Interviewer: The target is a DUF2129 domain-containing protein from Staphylococcaceae.

Target sequence: MLKDRIGIYIYFKHNKFIRQLKRHGHVVYVNTNKQYMLIYIDENELDDTLKRLSNLKYVTEVLVSEYKNIKLSYPKGTV

Starting antibody Fv: VH: QVQLVQSGAEVKKPGASVKVSCKASGYTFTSYAMNWVRQAPRQGLEWMGMIKPNPGETRYAQKFKDRVTMTRDTSTSTVYMELSSLRSEDTAVYYCARDFRPKVRGDFGYWGQGTLVTVSS VL: DIVMTQTPLSLSVTPGQPASISCRSSESLEEEDYFPQLYWYLHKPGQPPQLLIYLVSNRYSGVPDRFSGSGSGTDFTLKISRVEAEDVGVYYCMQNLRNRYTFGGGTKVEIK

Structure prediction before any mutation:
């Protein structure tokens, strides 16, 4: 069974850092105009990943996705 | 709201062990490491180690590695720090503290209230 | 483990005067693309330690602008431009280069 996945928004100073930032997780989306990306990682990597991202000179802010704080399970038979 | 609530003060004799608990609430317990830091009245602050509740991985300061054991119970969202072979210099206030990650929105330094452990003959 | 050495061991400061505290690490805290993981704490008896400065020079939420941090390599400094009565306590630097935190020995600041 796969572990729970959690989304992380990474805001950065400049588009030239996108390549280096992609190494931190599974990239879902990159917004070059607003200078952020969304990655997904395993929950058990969250603390280490946030520490690494927080210390980077070219990262301005990190936001843990609200989807992690919302139940990801669906009731059986619900559409 | 994040809370870290520690067990009460303890008095021990030299050579005994102490186990301090830290119950976490208000966040996803298994996603954040927990640190233990102590402060003795005549000594400075000392980081003792940390535990990642998932999968239970620990990292201990060299000074304490032979005497400290950190564990957790994910069903109660509680971490434990046990210090053995107590000496008078282990008299201190022991804090649990959740990791702080700068630049993470909404991430703040969270500390337990502290647990006084007194070692006296 | 990385040894953090603070000087002076204590300061007695006239209210309104500046104070400066030095922290030296046993090895460089520099890492390419990263801020040095260097922090400053204030500890007052009966309270948990209070974070003042993170990543060398950034003030934590609610910390007055009379506190400033600077430095690089192995040498770091906390400055208080005008010491006030509530600034009394023991100041510690701390590093976390390899997820093995170490604190400096502390600097006691008193008002004379």
């Amino acid at each position: 069974m796969l572990k729970d996945r959690i989304g992380i928004y990474i805001y950065f100073k400049h588009n030239k850092f996108i390549r280096q930032l992609k190494r931190h997780g599974h990239v879902v989306y990159v917004n070059t105009n607003k200078q952020y990306m969304l990655i997904y990682i395993d929950e058990n990597e969250l603390d280490d990943t946030l520490k690494r991202l927080s210390n980077l000179k070219y990262v301005t802010e990190v936001l843990v996705s609200e989807y992690k704080n919302i139940k990801l399970s669906y009731p059986k038979g619900t559409v | 709201q994040v809370q870290l609530v520690q067990s009460g003060a303890e008095v021990k004799k030299p050579g005994a062990s102490v186990k301090v608990s830290c119950k976490a609430s208000g966040y996803t317990f298994t996603s954040y490491a927990m640190n233990w830091v102590r402060q003795a009245p005549r000594q400075g602050l000392e980081w003792m180690g940390m535990i990642k509740p998932n999968p239970g991985e620990t990292r201990y300061a060299q000074k304490f590695k032979d005497r400290v054991t950190m564990t957790r119970d994910t069903s109660t969202s509680t971490v434990y720090m046990e210090l053995s072979s107590l000496r008078s210099e282990d008299t201190a206030v022991y804090y649990c503290a959740r990791d702080f990650r700068p630049k993470v929105r909404g991430d703040f330094g969270y500390w337990g209230q502290g647990t006084l452990v007194t070692v006296s003959s | 483990d990385i040894v953090m050495t603070q000087t002076p061991l204590s300061l007695s400061v006239t209210p309104g005067q500046p104070a400066s505290i030095s922290c030296r690490s046993s090895e460089s805290l520099e890492e390419e693309d990263y801020f040095p993981q260097l922090y400053w704490y204030l500890h007052k008896p009966g309270q948990p330690p209070q974070l003042l400065i993170y990543l060398v020079s950034n003030r934590y939420s609610g910390v007055p602008d009379r506190f400033s941090g600077s430095g690089s390599g192995t040498d770091f400094t906390l400055k208080i431009s005008r010491v006030e009565a509530e600034d009394v306590g023991v100041y510690y630097c701390m590093q976390n280069l390899r997820n093995r935190y170490t604190f400096g020995g502390g600097t006691k600041v008193e008002i004379k």

All structures and binding effects discussed here are computed predictions, not measurements.

With each chain numbered sequentially, the first design mutates heavy-chain arginine 101 to proline and light-chain tyrosine 34 to glycine. What happens?

Designer: Predicted binding is greatly reduced, so the starting antibody remains the baseline. Arg101, in CDR-H3, forms a salt bridge with target Asp47 and lies against Leu50 and Lys51. Tyr34, in CDR-L1, covers target Arg52, Asn55 and Leu56. The mutant cannot be placed reliably, perhaps because it gives up large side chains and alters the flexibility of both loops.

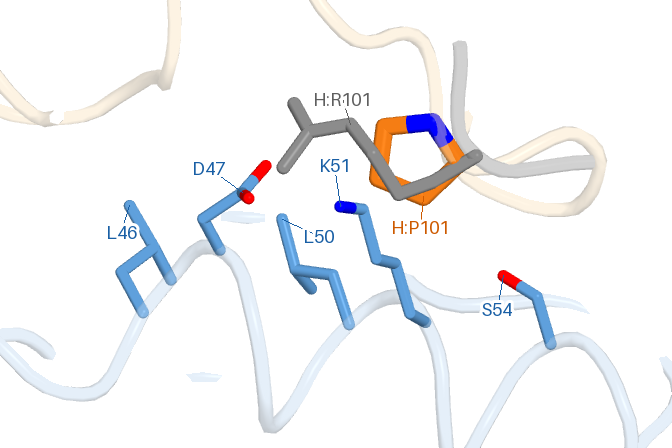
Heavy-chain arginine 101 to proline near target Asp47, Leu50 and Lys51, with the old side chain gray, the new one orange and the target blue. In every panel, a dashed line is a polar contact in that particular model; the text goes by what most predictions agree on, which may be fewer bonds.

Interviewer: What about heavy-chain lysine 52 to glycine with light-chain tyrosine 39 to asparagine?

Designer: That design is predicted to bind far worse. Lys52, in CDR-H2, pairs with target Asp48, which glycine cannot do, and Tyr39's faint contact with target Asn55 disappears. The antibody shifts: heavy-chain Arg59 takes over Asp48, but heavy-chain Asp99 and Arg101 lose their salt bridges to target Lys51 and Asp47.

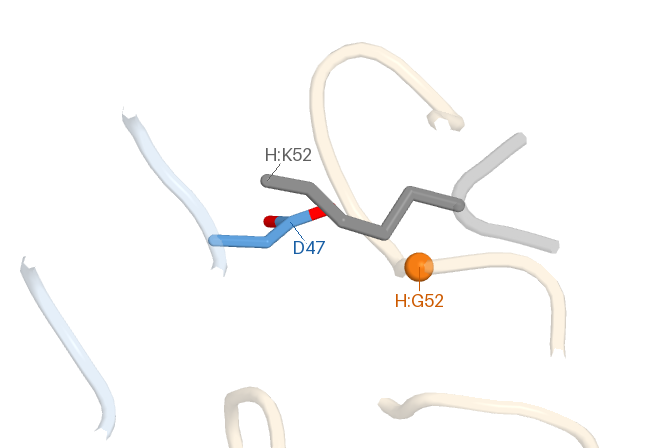
Heavy-chain lysine 52 to glycine near target Asp47, with the old binder overlaid on the new pose.

Interviewer: Suppose we mutate heavy-chain arginine 101 to aspartate and light-chain tyrosine 34 to aspartate?

Designer: The design underperforms badly in silico and yields no trustworthy pose. Asp101 might repel target Asp47, which arginine attracts, while Asp34 offers little of the surface that tyrosine lays against the target.

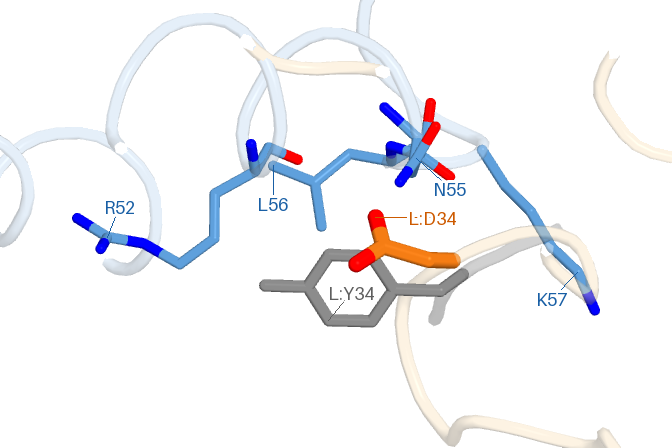
Light-chain tyrosine 34 to aspartate, overlaid on the earlier pose, near target Arg52, Asn55 and Leu56.

Interviewer: And heavy-chain arginine 101 to tyrosine with its neighbor, proline 102 to histidine?

Designer: Predicted binding is essentially unchanged, and the baseline stays. Tyr101 replaces the salt bridge to target Asp47 with a hydrogen bond and still rests on Leu50 and Lys51. His102, like proline, contacts target Ser54. Heavy-chain Tyr32 and Asn54 also gain contacts. This suggests that a large side chain able to donate a hydrogen bond can stand in for the charge at 101, at least alongside His102.

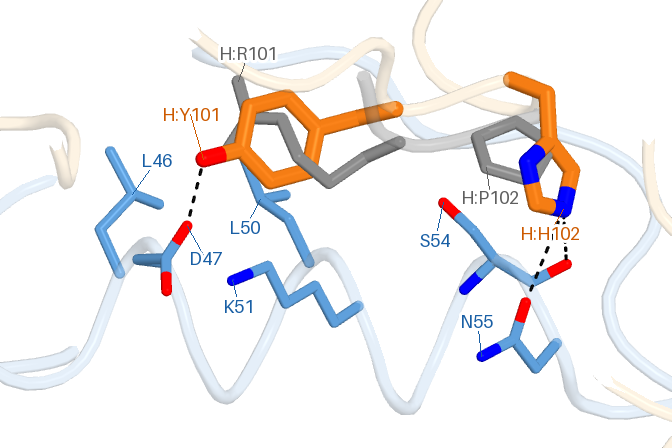
Heavy-chain arginine 101 to tyrosine and proline 102 to histidine, with target Asp47, Leu50, Lys51 and Ser54.

Interviewer: How does heavy-chain arginine 105 to tyrosine fare with light-chain leucine 55 to valine?

Designer: It is predicted to bind worse. Arg105, in CDR-H3, reaches a target strand, forming a salt bridge with Glu61, touching Leu63 and bonding backbone to backbone with Val62. Tyrosine holds none of these steadily. In CDR-L2, the shorter valine only grazes target Asn55, where leucine sits snugly. Either loss could matter.

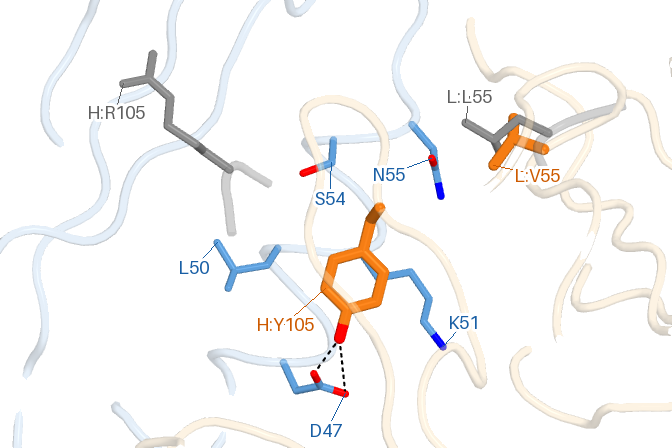
Heavy-chain arginine 105 to tyrosine and light-chain leucine 55 to valine, with target Ser54 and Asn55 and the old binder overlaid on the new pose.

Interviewer: What comes of heavy-chain valine 104 to isoleucine and light-chain glutamine 37 to lysine?

Designer: Predicted binding is reduced. Ile104 keeps valine's CDR-H3 contacts with target Leu50 and Val62 and adds Ser54. Lys37, in CDR-L1, still meets target Asn55 but lacks glutamine's hydrogen bond to it. That loss is a plausible cause, though the mutations are not separated.

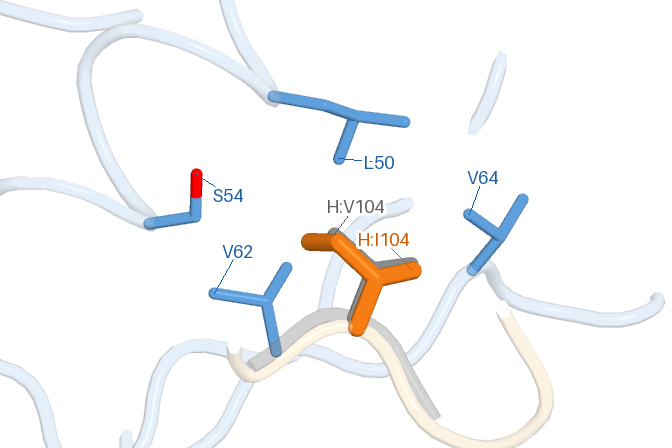
Heavy-chain valine 104 to isoleucine among target Leu50, Ser54 and Val62.

Interviewer: Take heavy-chain proline 102 to valine and light-chain phenylalanine 35 to aspartate. How do they compare?

Designer: The pair underperforms the baseline in silico. Val102 preserves the backbone hydrogen bond to target Ser54. Phe35, in CDR-L1, leans on target Lys57 and bonds to the Asn55 backbone, whereas aspartate hardly reaches either. A ring may suit lysine's long hydrocarbon stem better than a short acid does. Heavy-chain Val104 also loses target Val62.

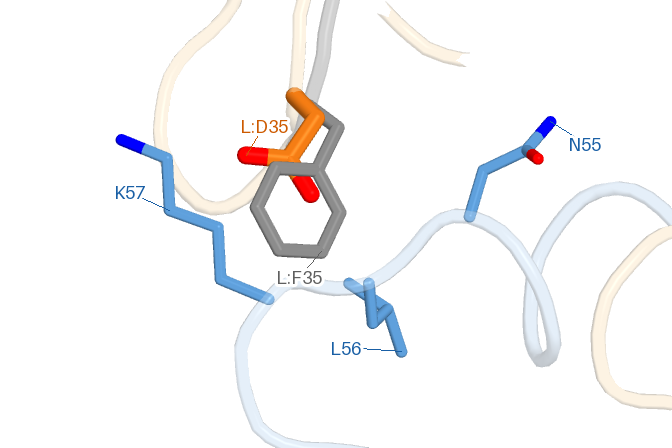
Light-chain phenylalanine 35 to aspartate beside target Asn55, Leu56 and Lys57.

Interviewer: What about light-chain tyrosine 39 to leucine and light-chain tyrosine 101 to leucine?

Designer: Predicted binding falls sharply, and no dependable pose emerges. Tyr39, in CDR-L1, only brushes target Asn55, as Tyr101, in CDR-L3, does target Lys51. Such slight contacts do not explain the result; the rings may instead support the antibody's own loops.

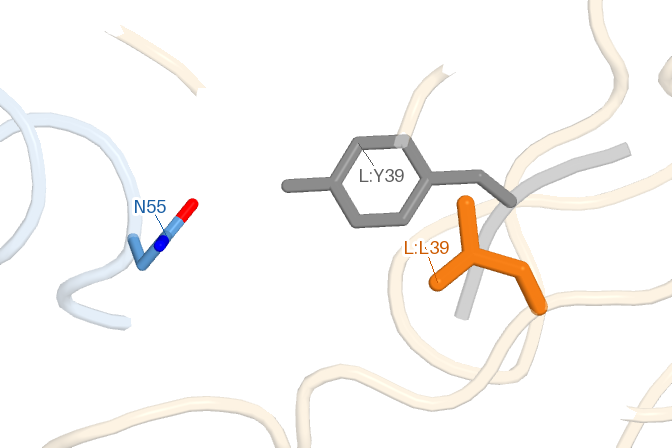
Light-chain tyrosine 39 to leucine near target Asn55.

Interviewer: And in the heavy chain, threonine 28 to arginine with proline 102 to leucine?

Designer: This design is predicted to bind much worse, and its placement is uncertain. In the baseline, Thr28 of CDR-H1 scarcely meets target Lys68, and Pro102 sits against target Ser54. Arginine might repel that lysine, or leucine might disturb CDR-H3.

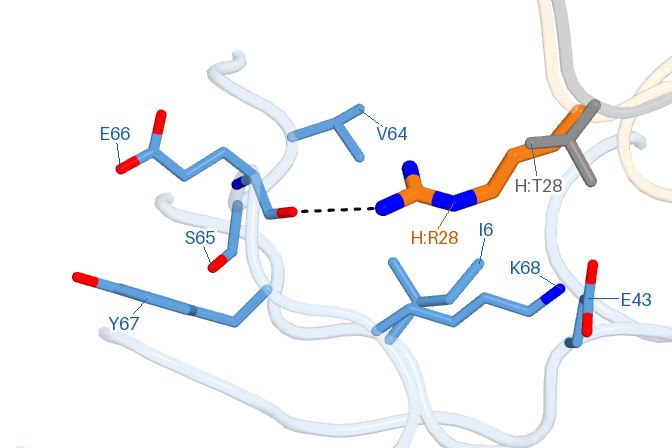
Heavy-chain threonine 28 to arginine near target Glu43, Glu66 and Lys68.

Interviewer: In the light chain, what do tyrosine 34 to glutamine and asparagine 99 to leucine do?

Designer: They reduce predicted binding. Gln34 keeps target Asn55 but gives up Arg52 and Leu56. Leu99, in CDR-L3, turns a marginal contact with target Lys51 into a closer one. Elsewhere, heavy-chain Val104 loses target Val62, and light-chain Leu55 loses target Asn55. Tyrosine's broad ring seems hard to replace.

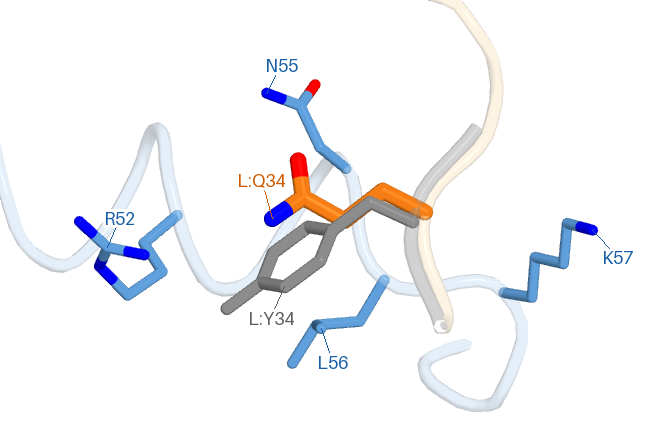
Light-chain tyrosine 34 to glutamine beside target Arg52, Asn55 and Leu56.

Interviewer: How about heavy-chain serine 31 to asparagine and tyrosine 32 to glutamate?

Designer: This design outperforms the baseline in silico and replaces it, so both CDR-H1 mutations carry forward. Asn31 settles against target Leu46, which serine only skims. Glu32, like tyrosine, has little contact with target Asp47. Heavy-chain Asn54 and Lys103 gain target Asn44 and Thr60, respectively, and heavy-chain Asp99 no longer crowds the like-charged Asp47. Together these may outweigh heavy-chain Val104 losing target Val62.

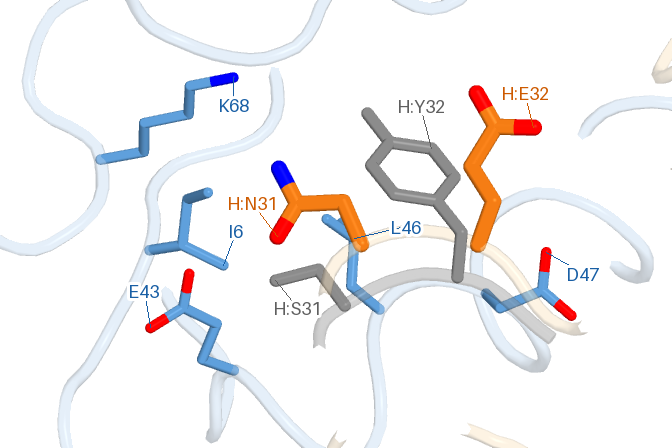
Heavy-chain serine 31 to asparagine and tyrosine 32 to glutamate, with target Glu43, Leu46 and Asp47.

Interviewer: From there, what happens with heavy-chain asparagine 54 to glutamine and lysine 103 to tryptophan?

Designer: Predicted binding is greatly reduced, with no reliable pose. Asn54, in CDR-H2, rests on target Asn44. Lys103, in CDR-H3, hydrogen-bonds to the backbone of target Leu56 and Val59, while its own backbone pairs with Val62. Lysine's slender chain and charged tip suit backbone carbonyls, and bulky tryptophan probably cannot reproduce that fit.

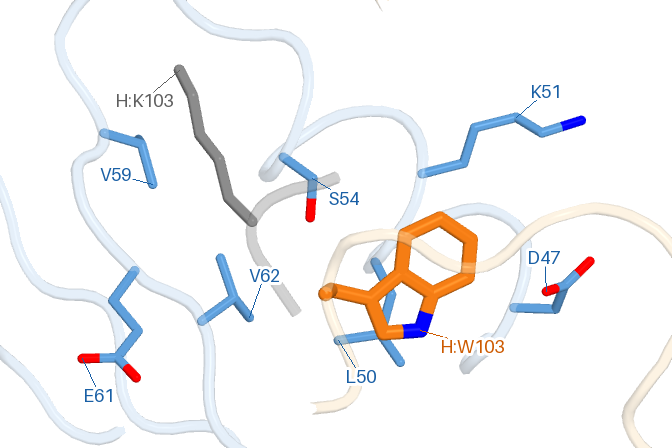
Heavy-chain lysine 103 to tryptophan near target Ser54, Val59 and Val62.

Interviewer: And heavy-chain asparagine 54 to arginine with light-chain phenylalanine 35 to tryptophan?

Designer: The design is predicted to bind about as well as the baseline, and neither mutation is kept. Arg54 forms salt bridges with target Asp4 and Glu43 and a hydrogen bond to Asn44. Trp35 preserves phenylalanine's contacts with target Asn55 and Lys57. The added bridges bring no evident net gain, possibly because water competes for those charges.

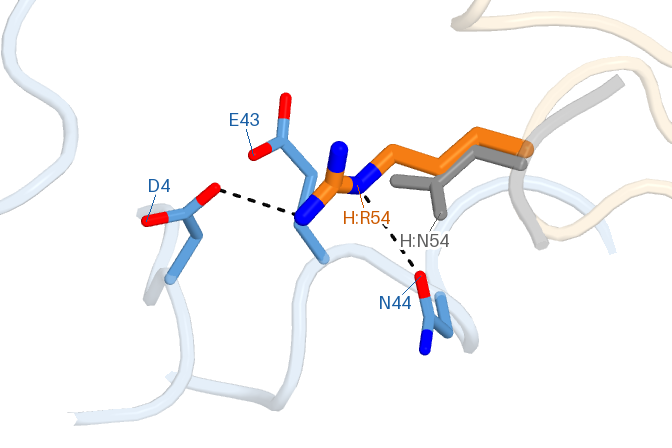
Heavy-chain asparagine 54 to arginine with target Asp4, Glu43 and Asn44.

Interviewer: What about light-chain phenylalanine 35 to proline and glutamine 37 to serine?

Designer: It underperforms by a wide margin in silico. Pro35 still touches target Lys57, but the backbone bond to Asn55 is gone, perhaps because proline has no amide hydrogen. The short Ser37 loses glutamine's hydrogen bond to that same asparagine. Heavy-chain Glu32 and Asp99 also end up near target Asp47, where repulsion is likely.

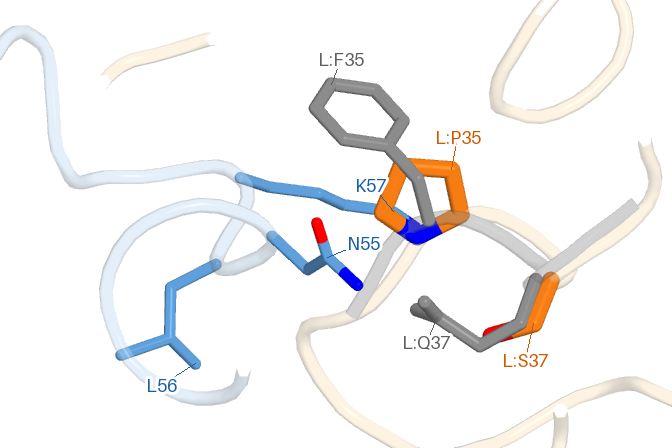
Light-chain phenylalanine 35 to proline and glutamine 37 to serine, beside target Asn55, Leu56 and Lys57.

Interviewer: How does heavy-chain lysine 103 to valine do with light-chain tyrosine 34 to glutamate?

Designer: It is predicted to bind far worse, and no convincing complex emerges. Valine's side chain cannot make lysine's hydrogen bonds to the target backbone. Glutamate could in principle attract target Arg52, but it lacks the ring that spans Arg52, Asn55 and Leu56. Both changes may contribute.

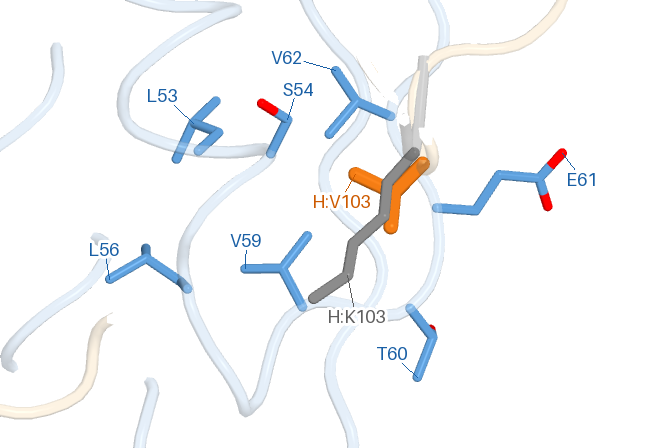
Heavy-chain lysine 103 to valine near target Ser54, Leu56, Val59 and Val62.

Interviewer: And heavy-chain asparagine 31 to valine with glutamate 32 to arginine?

Designer: Predicted binding is improved, making this the baseline. Val31 keeps target Leu46 and adds Glu43. Where glutamate hardly engages, Arg32 forms a salt bridge with target Asp47 and lies along Leu50. Heavy-chain Ala33 gains a backbone hydrogen bond to Asp47, and heavy-chain Val104 regains target Val62, although heavy-chain Asp99 loses its bridge to target Lys51. The pair appears to match this helix's mix of acidic and hydrophobic residues.

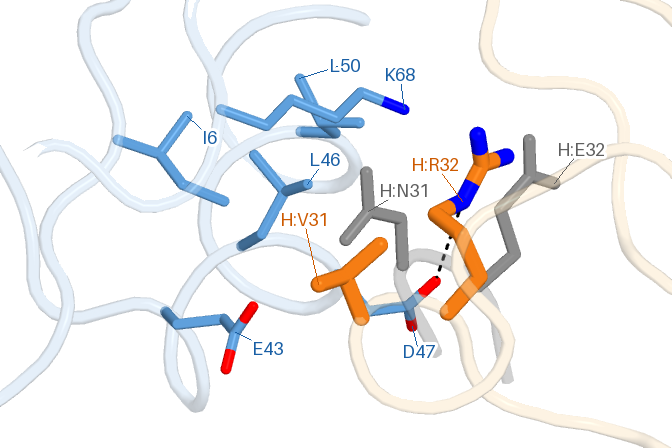
Heavy-chain asparagine 31 to valine and glutamate 32 to arginine, with target Glu43, Leu46, Asp47 and Leu50.

Interviewer: Which design comes out best overall?

Designer: That one. It has a confidently modelled interface and is predicted to bind better than the start, differing only by heavy-chain serine 31 to valine and tyrosine 32 to arginine.

Final sequence: VH: QVQLVQSGAEVKKPGASVKVSCKASGYTFTVRAMNWVRQAPRQGLEWMGMIKPNPGETRYAQKFKDRVTMTRDTSTSTVYMELSSLRSEDTAVYYCARDFRPKVRGDFGYWGQGTLVTVSS VL: DIVMTQTPLSLSVTPGQPASISCRSSESLEEEDYFPQLYWYLHKPGQPPQLLIYLVSNRYSGVPDRFSGSGSGTDFTLKISRVEAEDVGVYYCMQNLRNRYTFGGGTKVEIK

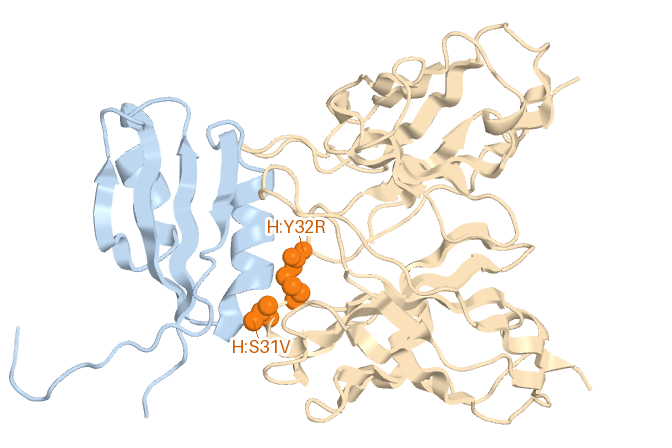
The whole final complex, with the target pale blue, the binder pale orange and side chains that differ from the start as orange spheres.

Interviewer: So what does this target want from a binder?

Designer: Since the mutations come in pairs, individual preferences are inferences. Along the target helix bearing Leu46, Asp47, Asp48 and Leu50, the predictions favor long basic side chains with hydrophobic support: heavy-chain Arg32, Lys52 and Arg101, with Val31 and Val104. Tyrosine appears tolerable at 101. Toward the target strand, they favor heavy-chain Lys103 for bonding to the backbone and Arg105 for pairing with Glu61.

Around target Asn55 to Lys57, they favor light-chain Tyr34, an aromatic residue at 35 and the hydrogen-bonding Gln37. They disfavor designs that shorten these contact residues, put tryptophan at heavy-chain 103, introduce proline at heavy-chain 101 or light-chain 35, or replace light-chain Tyr39 and Tyr101 together, however little those rings touch the target.